The target was ribosomal protein bL9, a component of the large subunit of the bacterial ribosome, from the Parcubacteria group. The sequence used may cover only part of the protein. Its binding site ran along a helix and onto neighboring loops and strands.

Target sequence: MKVILLKNVSNLGEENEIKEVAMGYARNFLFPQNLAIEATPQALAQLEEKKAKQEKEAEADLAAAEALAQKIDGESFEIKVKASGAGTLYAAIAPAKIVSILKAKGFSVRPNQIILKTAMKEVGEYEALIQLDHGLEAKVTLIVSTE

Starting design, a 72-residue minibinder: QKQRVRFKDGSELVVDKRPKNPIEMMFYRGPLSKPYLVRPNRSARLRLPGGIEVFARVDKNRNVTIEILKEQ

Modelled complex:
């Protein structure tokens, strides 16, 4: 009998695939565990709708990530902190501080999305890499100066 | 036709070779599935569930090269 997989099933196939399987395997294993449904004409129509929705959602997520990357990439952000007369910061700037600066400018990111090549221990300019969805990245300049 | 990369933990990344823009790469780990999309003539460092990292390159002809950078 033909079934539509609802999830990835090891040694059978991936989500949304149509597979020919033994009737007993479907009725005793696949259906009771919600791993597949019978490939009726109605189920096949629902599968096409599900696939279209999933594709639309994934494309929207990519477009949102691309738009965010374009908006952030090449931007500069000033960080004013207390420093010694020699320009050494009393504490290195943590990713959480950078998140706060970005949030104040309307960019919502998490600390683990921020990659720094070097510790920000002195006044100066630094490049930070922001990791976005789908392997997209944006580069920002962080300008550290005295309050 | 599908291109597959299998990882040490039993997960896999499956490339949909249909002529689409963007190219879809579906990550599977047990019941988990997650799509990653890469446009032709682009490269991406994909950070996958389970501490796996790959470098995916999609050329202008939609040929996909995947290099495993990290597995935990």
């Amino acid at each position: 009998m033909k079934v539509i997989l609802l999830k990835n099933v090891s040694n059978l196939g991936e989500e949304n695939e149509i597979k020919e399987v033994a009737m007993g395997y479907a009725r005793n294993f696949l259906f009771p565990q919600n791993l597949a449904i019978e490939a009726t004409p109605q189920a096949l129509a629902q599968l096409e709708e599900k696939k279209a929705k999933q594709e639309k959602e994934a494309e929207a997520d990519l477009a949102a990530a691309e738009a965010l990357a374009q908006k952030i990439d090449g931007e500069s952000f000033e960080i004013k902190v207390k420093a010694s007369g020699a320009g050494t910061l009393y504490a290195a700037i943590a990713p959480a501080k950078i998140v706060s600066i970005l949030k104040a400018k309307g960019f919502s990111v998490r600390p683990n999305q921020i990659i720094l090549k070097t510790a920000m221990k002195e006044v100066g300019e630094y490049e930070a890499l922001i990791q976005l969805d789908h392997g997209l990245e944006a580069k920002v300049t962080l300008i550290v100066s005295t309050e | 036709q599908k291109q597959r990369v299998r990882f040490k933990d039993g997960s896999e990344l499956v490339v949909d070779k249909r002529p689409k823009n963007p190219i879809e790469m579906m990550f599977y780990r047990g019941p988990l599935s997650k799509p990653y999309l890469v446009r032709p003539n682009r490269s991406a460092r994909l950070r996958l569930p389970g501490g796996i990292e790959v470098f995916a390159r999609v050329d202008k002809n939609r040929n996909v090269t995947i290099e495993i950078l990290k597995e935990q």

On the target, the helix presented Ala58 and Leu62 among the acidic Glu55, Glu59 and Glu66. Loops supplied Glu14, His134 and Gly135, with Gln131 and Glu137 on adjacent strands. All structures were modeled, so every binding effect described here is a prediction, not a measurement. Each candidate was made from the best design up to that point, called the working design, and compared with it.

The first candidate changed the binder's Tyr28 to Arg and Val38 to Ile, both on strands. Tyr28 had rested against the target's Asn8 and Glu14, while Val38 had no lasting contact. The candidate ranked better and became the working design. Arg28 held no steady contact, and Ile38 only grazed the target's Leu62. The binder shifted, however, gaining a backbone hydrogen bond from Asn21 to the target's Glu55 while losing salt bridges to Glu17 and Glu55. The new placement may have mattered more than either side chain's own contacts.

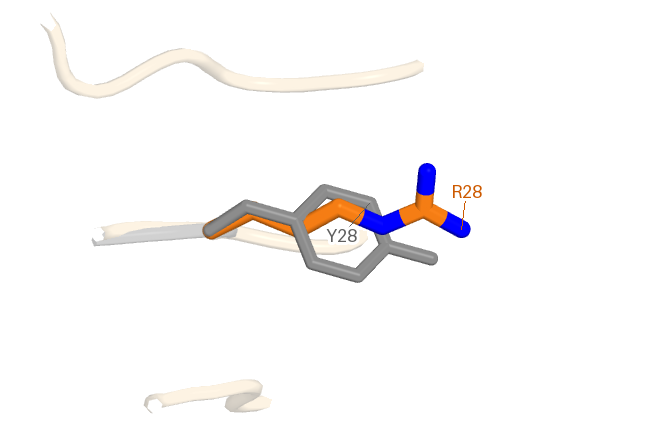
Tyr28 to Arg, with the old binder laid onto the new pose, the old side chain gray and the new one orange; target residues, blue in other close-ups, are too distant to appear. Dashes in these pictures mark polar contacts in a single prediction; some don't hold up in repeat predictions, and the text doesn't count them.

Next came Lys20 to Ile and Arg39 to Lys, both in binder loops. Lys20 had leaned on the target's Glu55. Arg39 had lain against Leu62 and Glu66, forming salt bridges with Glu59 and Glu66. Predicted binding was sharply reduced, and the binder could not be placed reliably. Lysine keeps the charge but lacks arginine's broad guanidinium group, which may have been needed to span those glutamates. Removing a positive charge beside Glu55 could also have contributed.

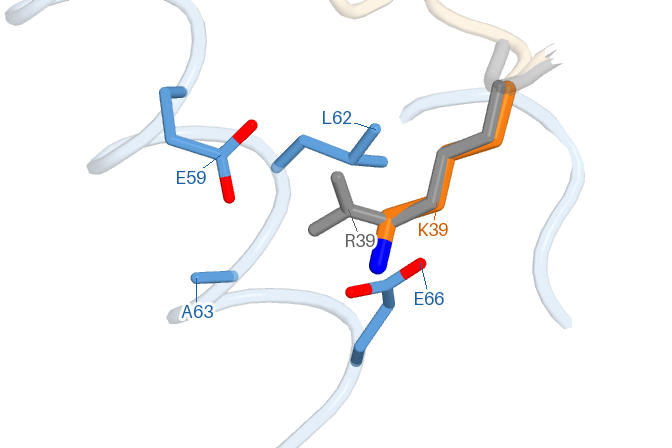
Arg39 to Lys, laid onto the earlier pose, with target Glu59, Leu62, Ala63 and Glu66.

The third candidate combined Pro35 to Ser with Arg47 to Met, both on strands. The backbone of Pro35 had hydrogen-bonded to the target's His134, and Arg47 had touched Ile115 and paired with Glu137. It came out far behind in the prediction. Ser35 only brushed His134, Met47 only brushed Gln131, and some contacts with the target helix disappeared. Uncharged methionine cannot form the Glu137 salt bridge, a plausible part of the cost.

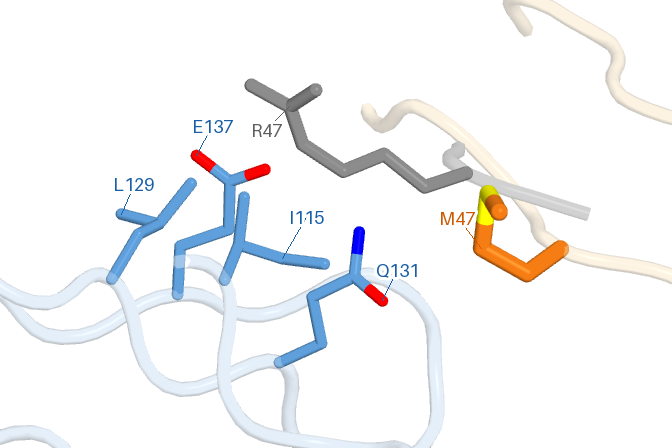
Arg47 to Met, with target Ile115, Leu129, Gln131 and Glu137.

Asn21 to Lys was then paired with Arg39 to Phe. These loop residues both met the target helix, Asn21 through its backbone bond to Glu55 and Arg39 at Glu59, Leu62 and Glu66. The candidate ranked far worse, with no dependable pose. An aromatic ring might cover Leu62, but it offers the flanking glutamates no countercharge. The share due to Lys21 could not be separated.

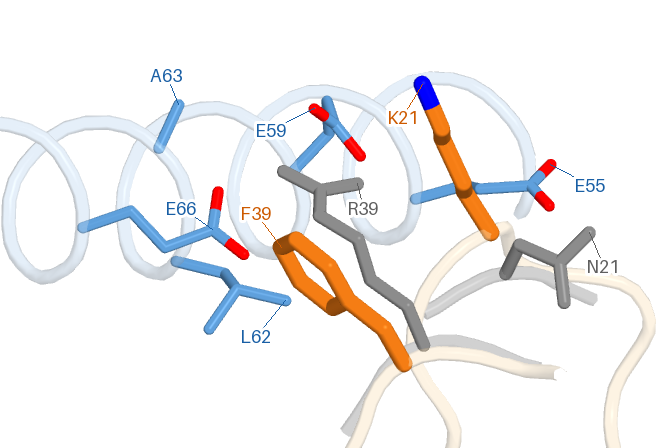
Arg39 to Phe and Asn21 to Lys, laid onto the earlier pose, with target Glu55, Glu59, Leu62, Ala63 and Glu66.

The fifth candidate carried Lys2 to Met and Leu37 to Asp. Lys2, near the binder's N-terminus, had formed a salt bridge with the target's Glu14. Leu37, on a strand, had nestled among Ala58, Asp61, Leu62 and His134, with a backbone hydrogen bond to the histidine. Binding was predicted to be much weaker, and no trustworthy placement emerged. Aspartate would bring a negative charge onto a largely nonpolar patch beside Asp61, while methionine would forfeit the salt bridge. Either could have hurt.

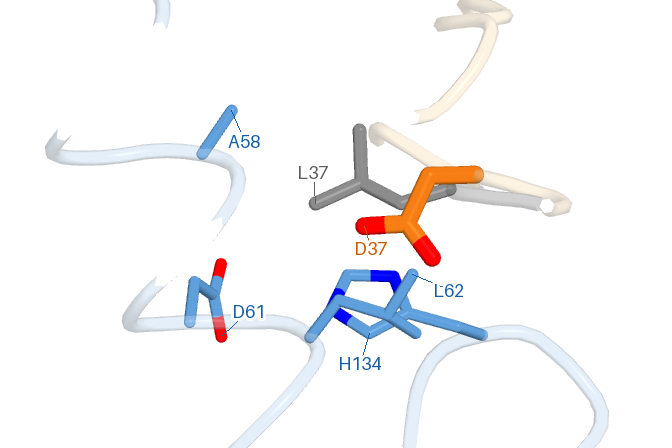
Leu37 to Asp, laid onto the earlier pose, with target Ala58, Asp61, Leu62 and His134.

Lys2 to Arg and Pro35 to Gln revisited the binder residues that held the target's Glu14 and His134, respectively. This candidate ranked worse. Arg2 preserved both the packing and the salt bridge. Gln35 lost the backbone bond and only skimmed Ala58 and His134, while the binder's Pro22 came away from Ala58 and Glu59. The contacts pointed more toward position 35, though neither change was tested alone.

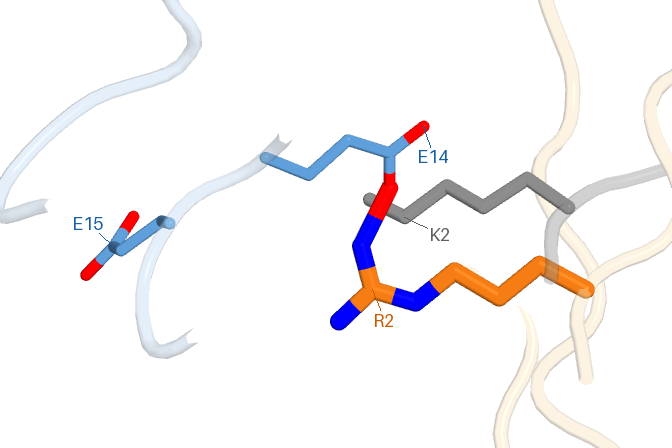
Lys2 to Arg, with target Glu14 and Glu15.

In the seventh candidate, Leu37 to Arg accompanied Arg45 to Ser. Leu37 had sat between the target helix and His134, whereas Arg45, on the next binder strand, had hardly reached Gly135. Predicted binding was greatly reduced, and the pose became uncertain. Although the surrounding target surface was acidic, a long, charged side chain probably fitted poorly against Ala58 and Leu62.

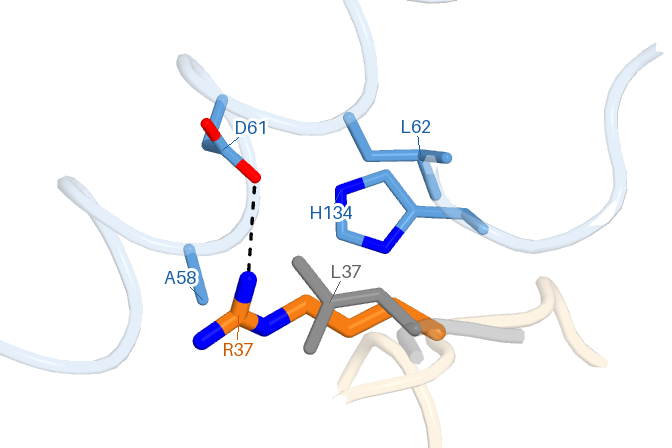
Leu37 to Arg, with target Ala58, Asp61, Leu62 and His134.

Arg45 to Asn and Arg47 to Asn altered a single binder strand. Arg45 had made only glancing contact with the target's Gly135, while Arg47 had engaged Ile115 and Glu137. The pair came out far behind in the prediction. Asn45 still grazed Gly135, but Asn47 kept only a faint contact with Gln131. Short, neutral asparagine could not replace the Glu137 salt bridge, which made position 47 the likelier cause.

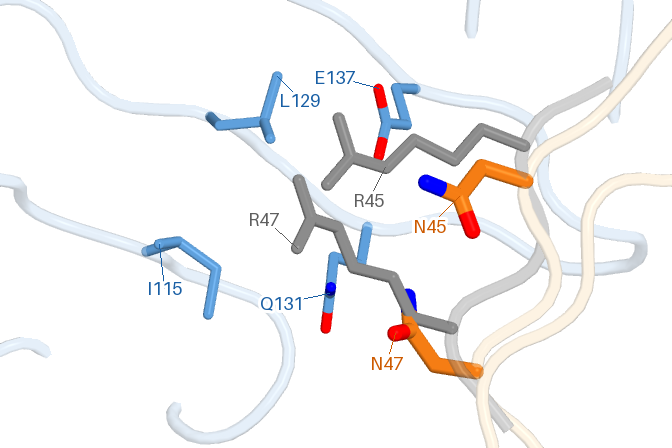
Arg47 to Asn and Arg45 to Asn, with target Ile115, Leu129, Gln131 and Glu137.

The ninth candidate took Leu37 to Phe and Arg47 to Lys. The leucine had contacted the target's Ala58, Asp61, Leu62 and His134, and the arginine Ile115 and Glu137. It ranked far worse and lacked a convincing pose. Keeping one position hydrophobic and the other positive was not enough. The rigid ring may have crowded the leucine's space, or lysine may have missed the reach and hydrogen-bonding geometry of arginine.

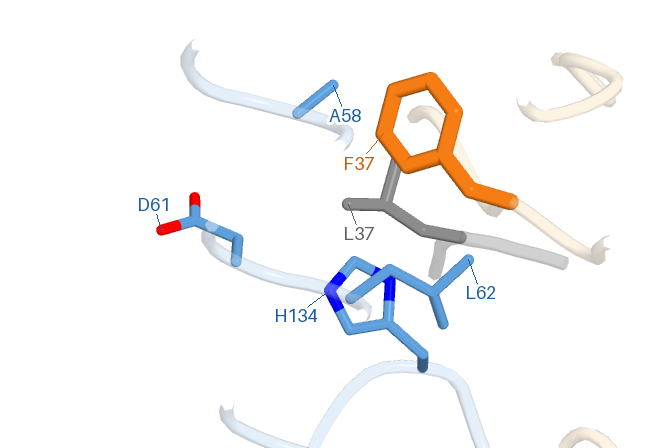
Leu37 to Phe, with target Ala58, Asp61, Leu62 and His134.

Leu37 to Val and Arg47 to His put shorter side chains at the same positions, which faced the target's Leu62 patch and Glu137. The candidate was predicted to bind much more weakly, and its position on the target was unresolved. Valine may have been too short to fill the patch, and histidine, usually neutral, would be a poor partner for glutamate.

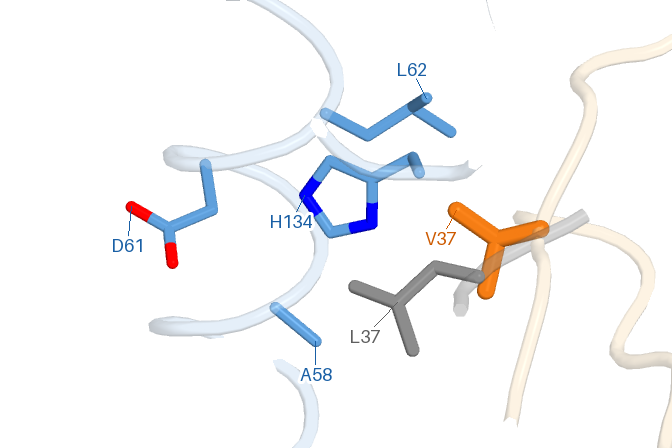
Leu37 to Val, with target Ala58, Asp61, Leu62 and His134.

The eleventh candidate brought together Pro22 to Asn and Arg45 to Leu. Pro22, in a binder loop, had lain on the target's Ala58, Glu59 and Leu62, and Arg45 had been at the fringe of Gly135. It ranked far worse, again without a reliable placement. Polar asparagine probably covered the nonpolar part of the helix less well, although an effect of Leu45 could not be excluded.

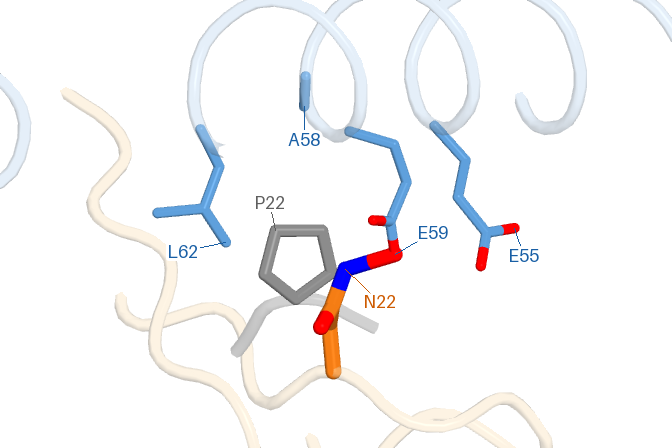
Pro22 to Asn, with target Glu55, Ala58, Glu59 and Leu62.

Pro19 to Ala and Pro22 to Phe both fell in that loop. Pro19 had no persistent contact, while Pro22 had met the target's Ala58, Glu59 and Leu62. Predicted binding improved, and both changes passed into the working design. Phe22 kept those contacts and extended to Glu55, which Ala19 also touched. Elsewhere the binder's Arg28 gained a salt bridge to the target's Glu14, and Asn21 lost its bond to Glu55. The larger nonpolar ring likely covered more of the helix, and removing the prolines may have let the loop settle against it.

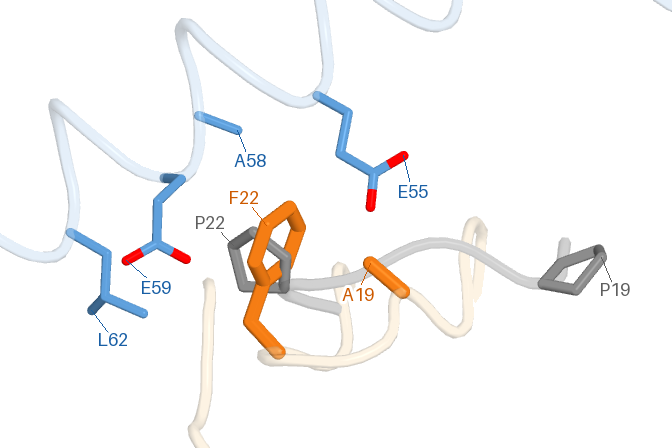
Pro22 to Phe and Pro19 to Ala, with target Glu55, Ala58, Glu59 and Leu62.

The next candidate changed Met25 to Phe and Pro35 to Tyr, both on strands. Met25 had no regular target contact, and Pro35 by now only brushed the target's His134. It came out ahead in the prediction and became the working design. Phe25 remained out of steady contact, and Tyr35 touched His134 just as lightly. The binder's Lys20 gained a backbone hydrogen bond to Glu55. An unfavorable pairing of binder Asp16 with target Glu14 vanished, but another arose between binder Arg18 and target Lys51. The new side chains' contacts did not explain the gain, which may have come through the binder's own structure.

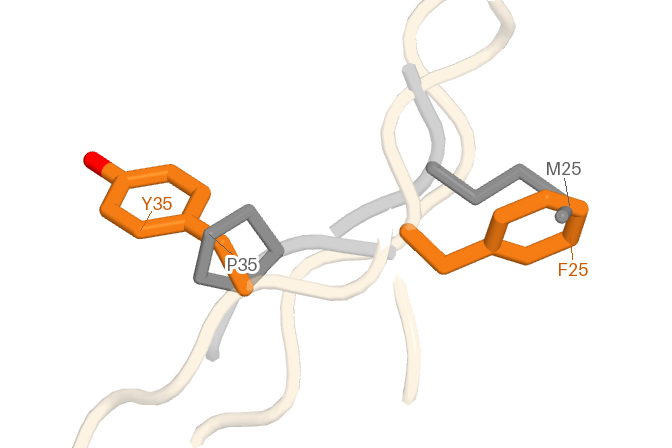
Pro35 to Tyr and Met25 to Phe, with no target residue near enough to be drawn.

Val14 to Thr and Arg39 to Gln followed. The binder's Val14, on a strand, had grazed the target's Glu14, while Arg39 still bridged Glu59 and Glu66 over Leu62. Predicted binding was strongly reduced. Thr14 had no stable contact, and Gln39 retained only Leu62. The binder's Asn21 picked up a hydrogen bond to Glu59, but Phe22 slipped off Leu62. Losing the positive charge between the glutamates seemed the likeliest explanation.

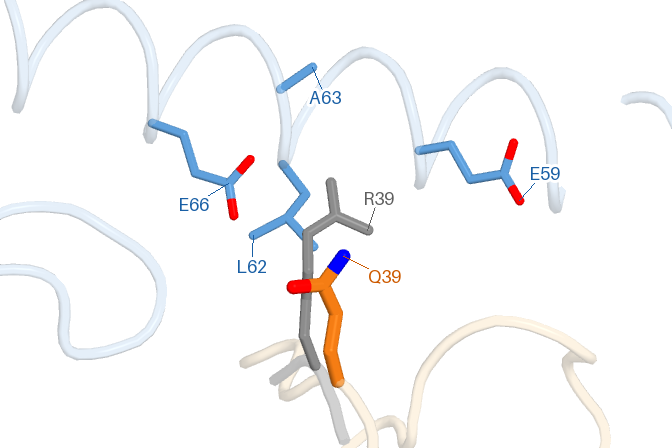
Arg39 to Gln, with target Glu59, Leu62, Ala63 and Glu66.

The fifteenth candidate carried Phe22 to Met and Leu37 to Met. Both residues had covered the target's Ala58 and Leu62, with Phe22 also reaching Glu55 and Glu59, and Leu37 holding His134. It ranked worse. Met37 kept the leucine's contacts, backbone bond included, and Met22 lost only Glu55. Flexible methionine apparently could occupy both sites, but perhaps packed less snugly.

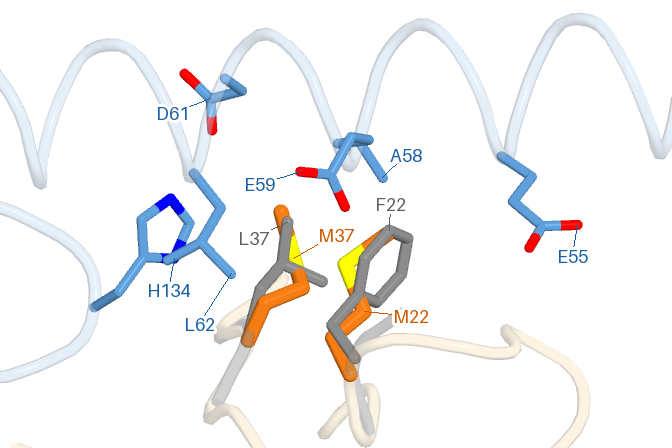
Leu37 to Met and Phe22 to Met, with target Glu55, Ala58, Glu59, Asp61, Leu62 and His134.

Val14 to Asp and Arg39 to Lys returned to the valine beside the target's Glu14 and the arginine across Glu59, Leu62 and Glu66. The candidate came out far behind in the prediction. Asp14 made no lasting contact. Lys39 kept Leu62 and the Glu66 salt bridge but lost Glu59, and the binder's Phe22 again left Leu62. This suggested that charge alone could not replace arginine, though adding an acid near the target's Glu14 may also have been costly.

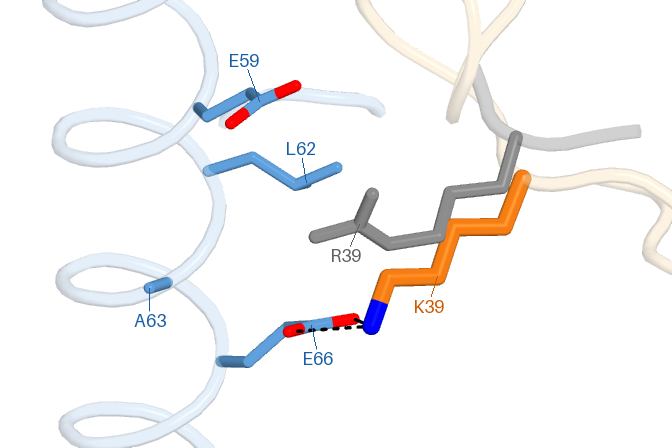
Arg39 to Lys, with target Glu59, Leu62, Ala63 and Glu66.

Another candidate joined Lys2 to Arg with Leu46 to Asp. Lys2 had paired with the target's Glu14, and Leu46, on a strand, had lightly touched His134 and Gly135. It was predicted to bind more weakly. Arg2 maintained the salt bridge, while Asp46 held no consistent contact. Aspartate may have unsettled the strand carrying Arg47, but Arg2 had now appeared in two lower-ranked candidates and could not be cleared.

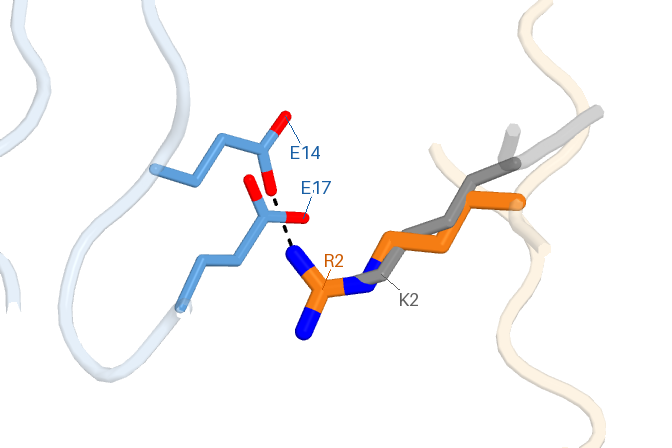
Lys2 to Arg, with target Glu14 and Glu17.

The thirteenth candidate remained the best overall. It carried Pro19 to Ala, Pro22 to Phe, Met25 to Phe, Tyr28 to Arg, Pro35 to Tyr and Val38 to Ile. It ranked far better than the starting design, and its interface was predicted with confidence.

Final design: QKQRVRFKDGSELVVDKRAKNFIEFMFRRGPLSKYYLIRPNRSARLRLPGGIEVFARVDKNRNVTIEILKEQ

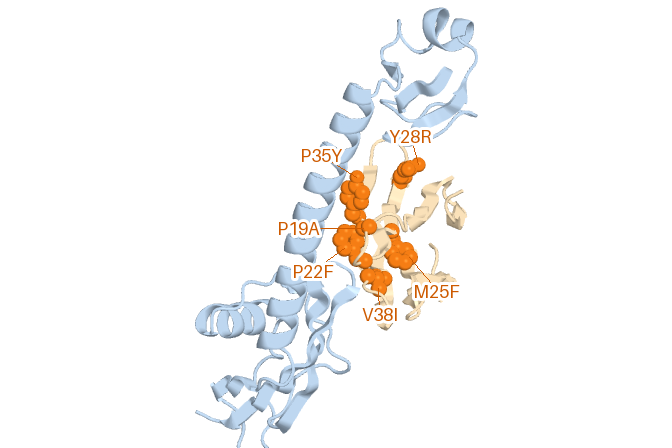
The whole final complex, with the target pale blue, the binder pale orange and side chains that differ from the start as orange spheres.

Overall, the predictions favored nonpolar cover for the target's Ala58 and Leu62, surrounded by positive partners for its glutamates. At binder position 22, that meant a broad hydrophobic side chain such as phenylalanine, with Ala19 and the Lys20 backbone meeting Glu55. At position 37 it meant leucine, fitted between the helix and His134 and backbone-bonded to the histidine. Arginine was preferred at position 39, spanning Glu59 and Glu66, and at position 47, facing Glu137. The binder's Lys2, Arg4 and Arg28 supplied positive charge around the target's Glu14, while Tyr36 and Ala44 rested on His134 and Gly135.

The predictions argued against replacing Arg39 or Arg47, even with lysine, and against a small polar residue at position 22. They also disfavored charged, shorter or aromatic residues at position 37, where methionine came with a milder loss. Every candidate that introduced an aspartate ranked lower. Because all changes came in pairs, these preferences remained inferences, best supported where different replacements at one position pointed the same way.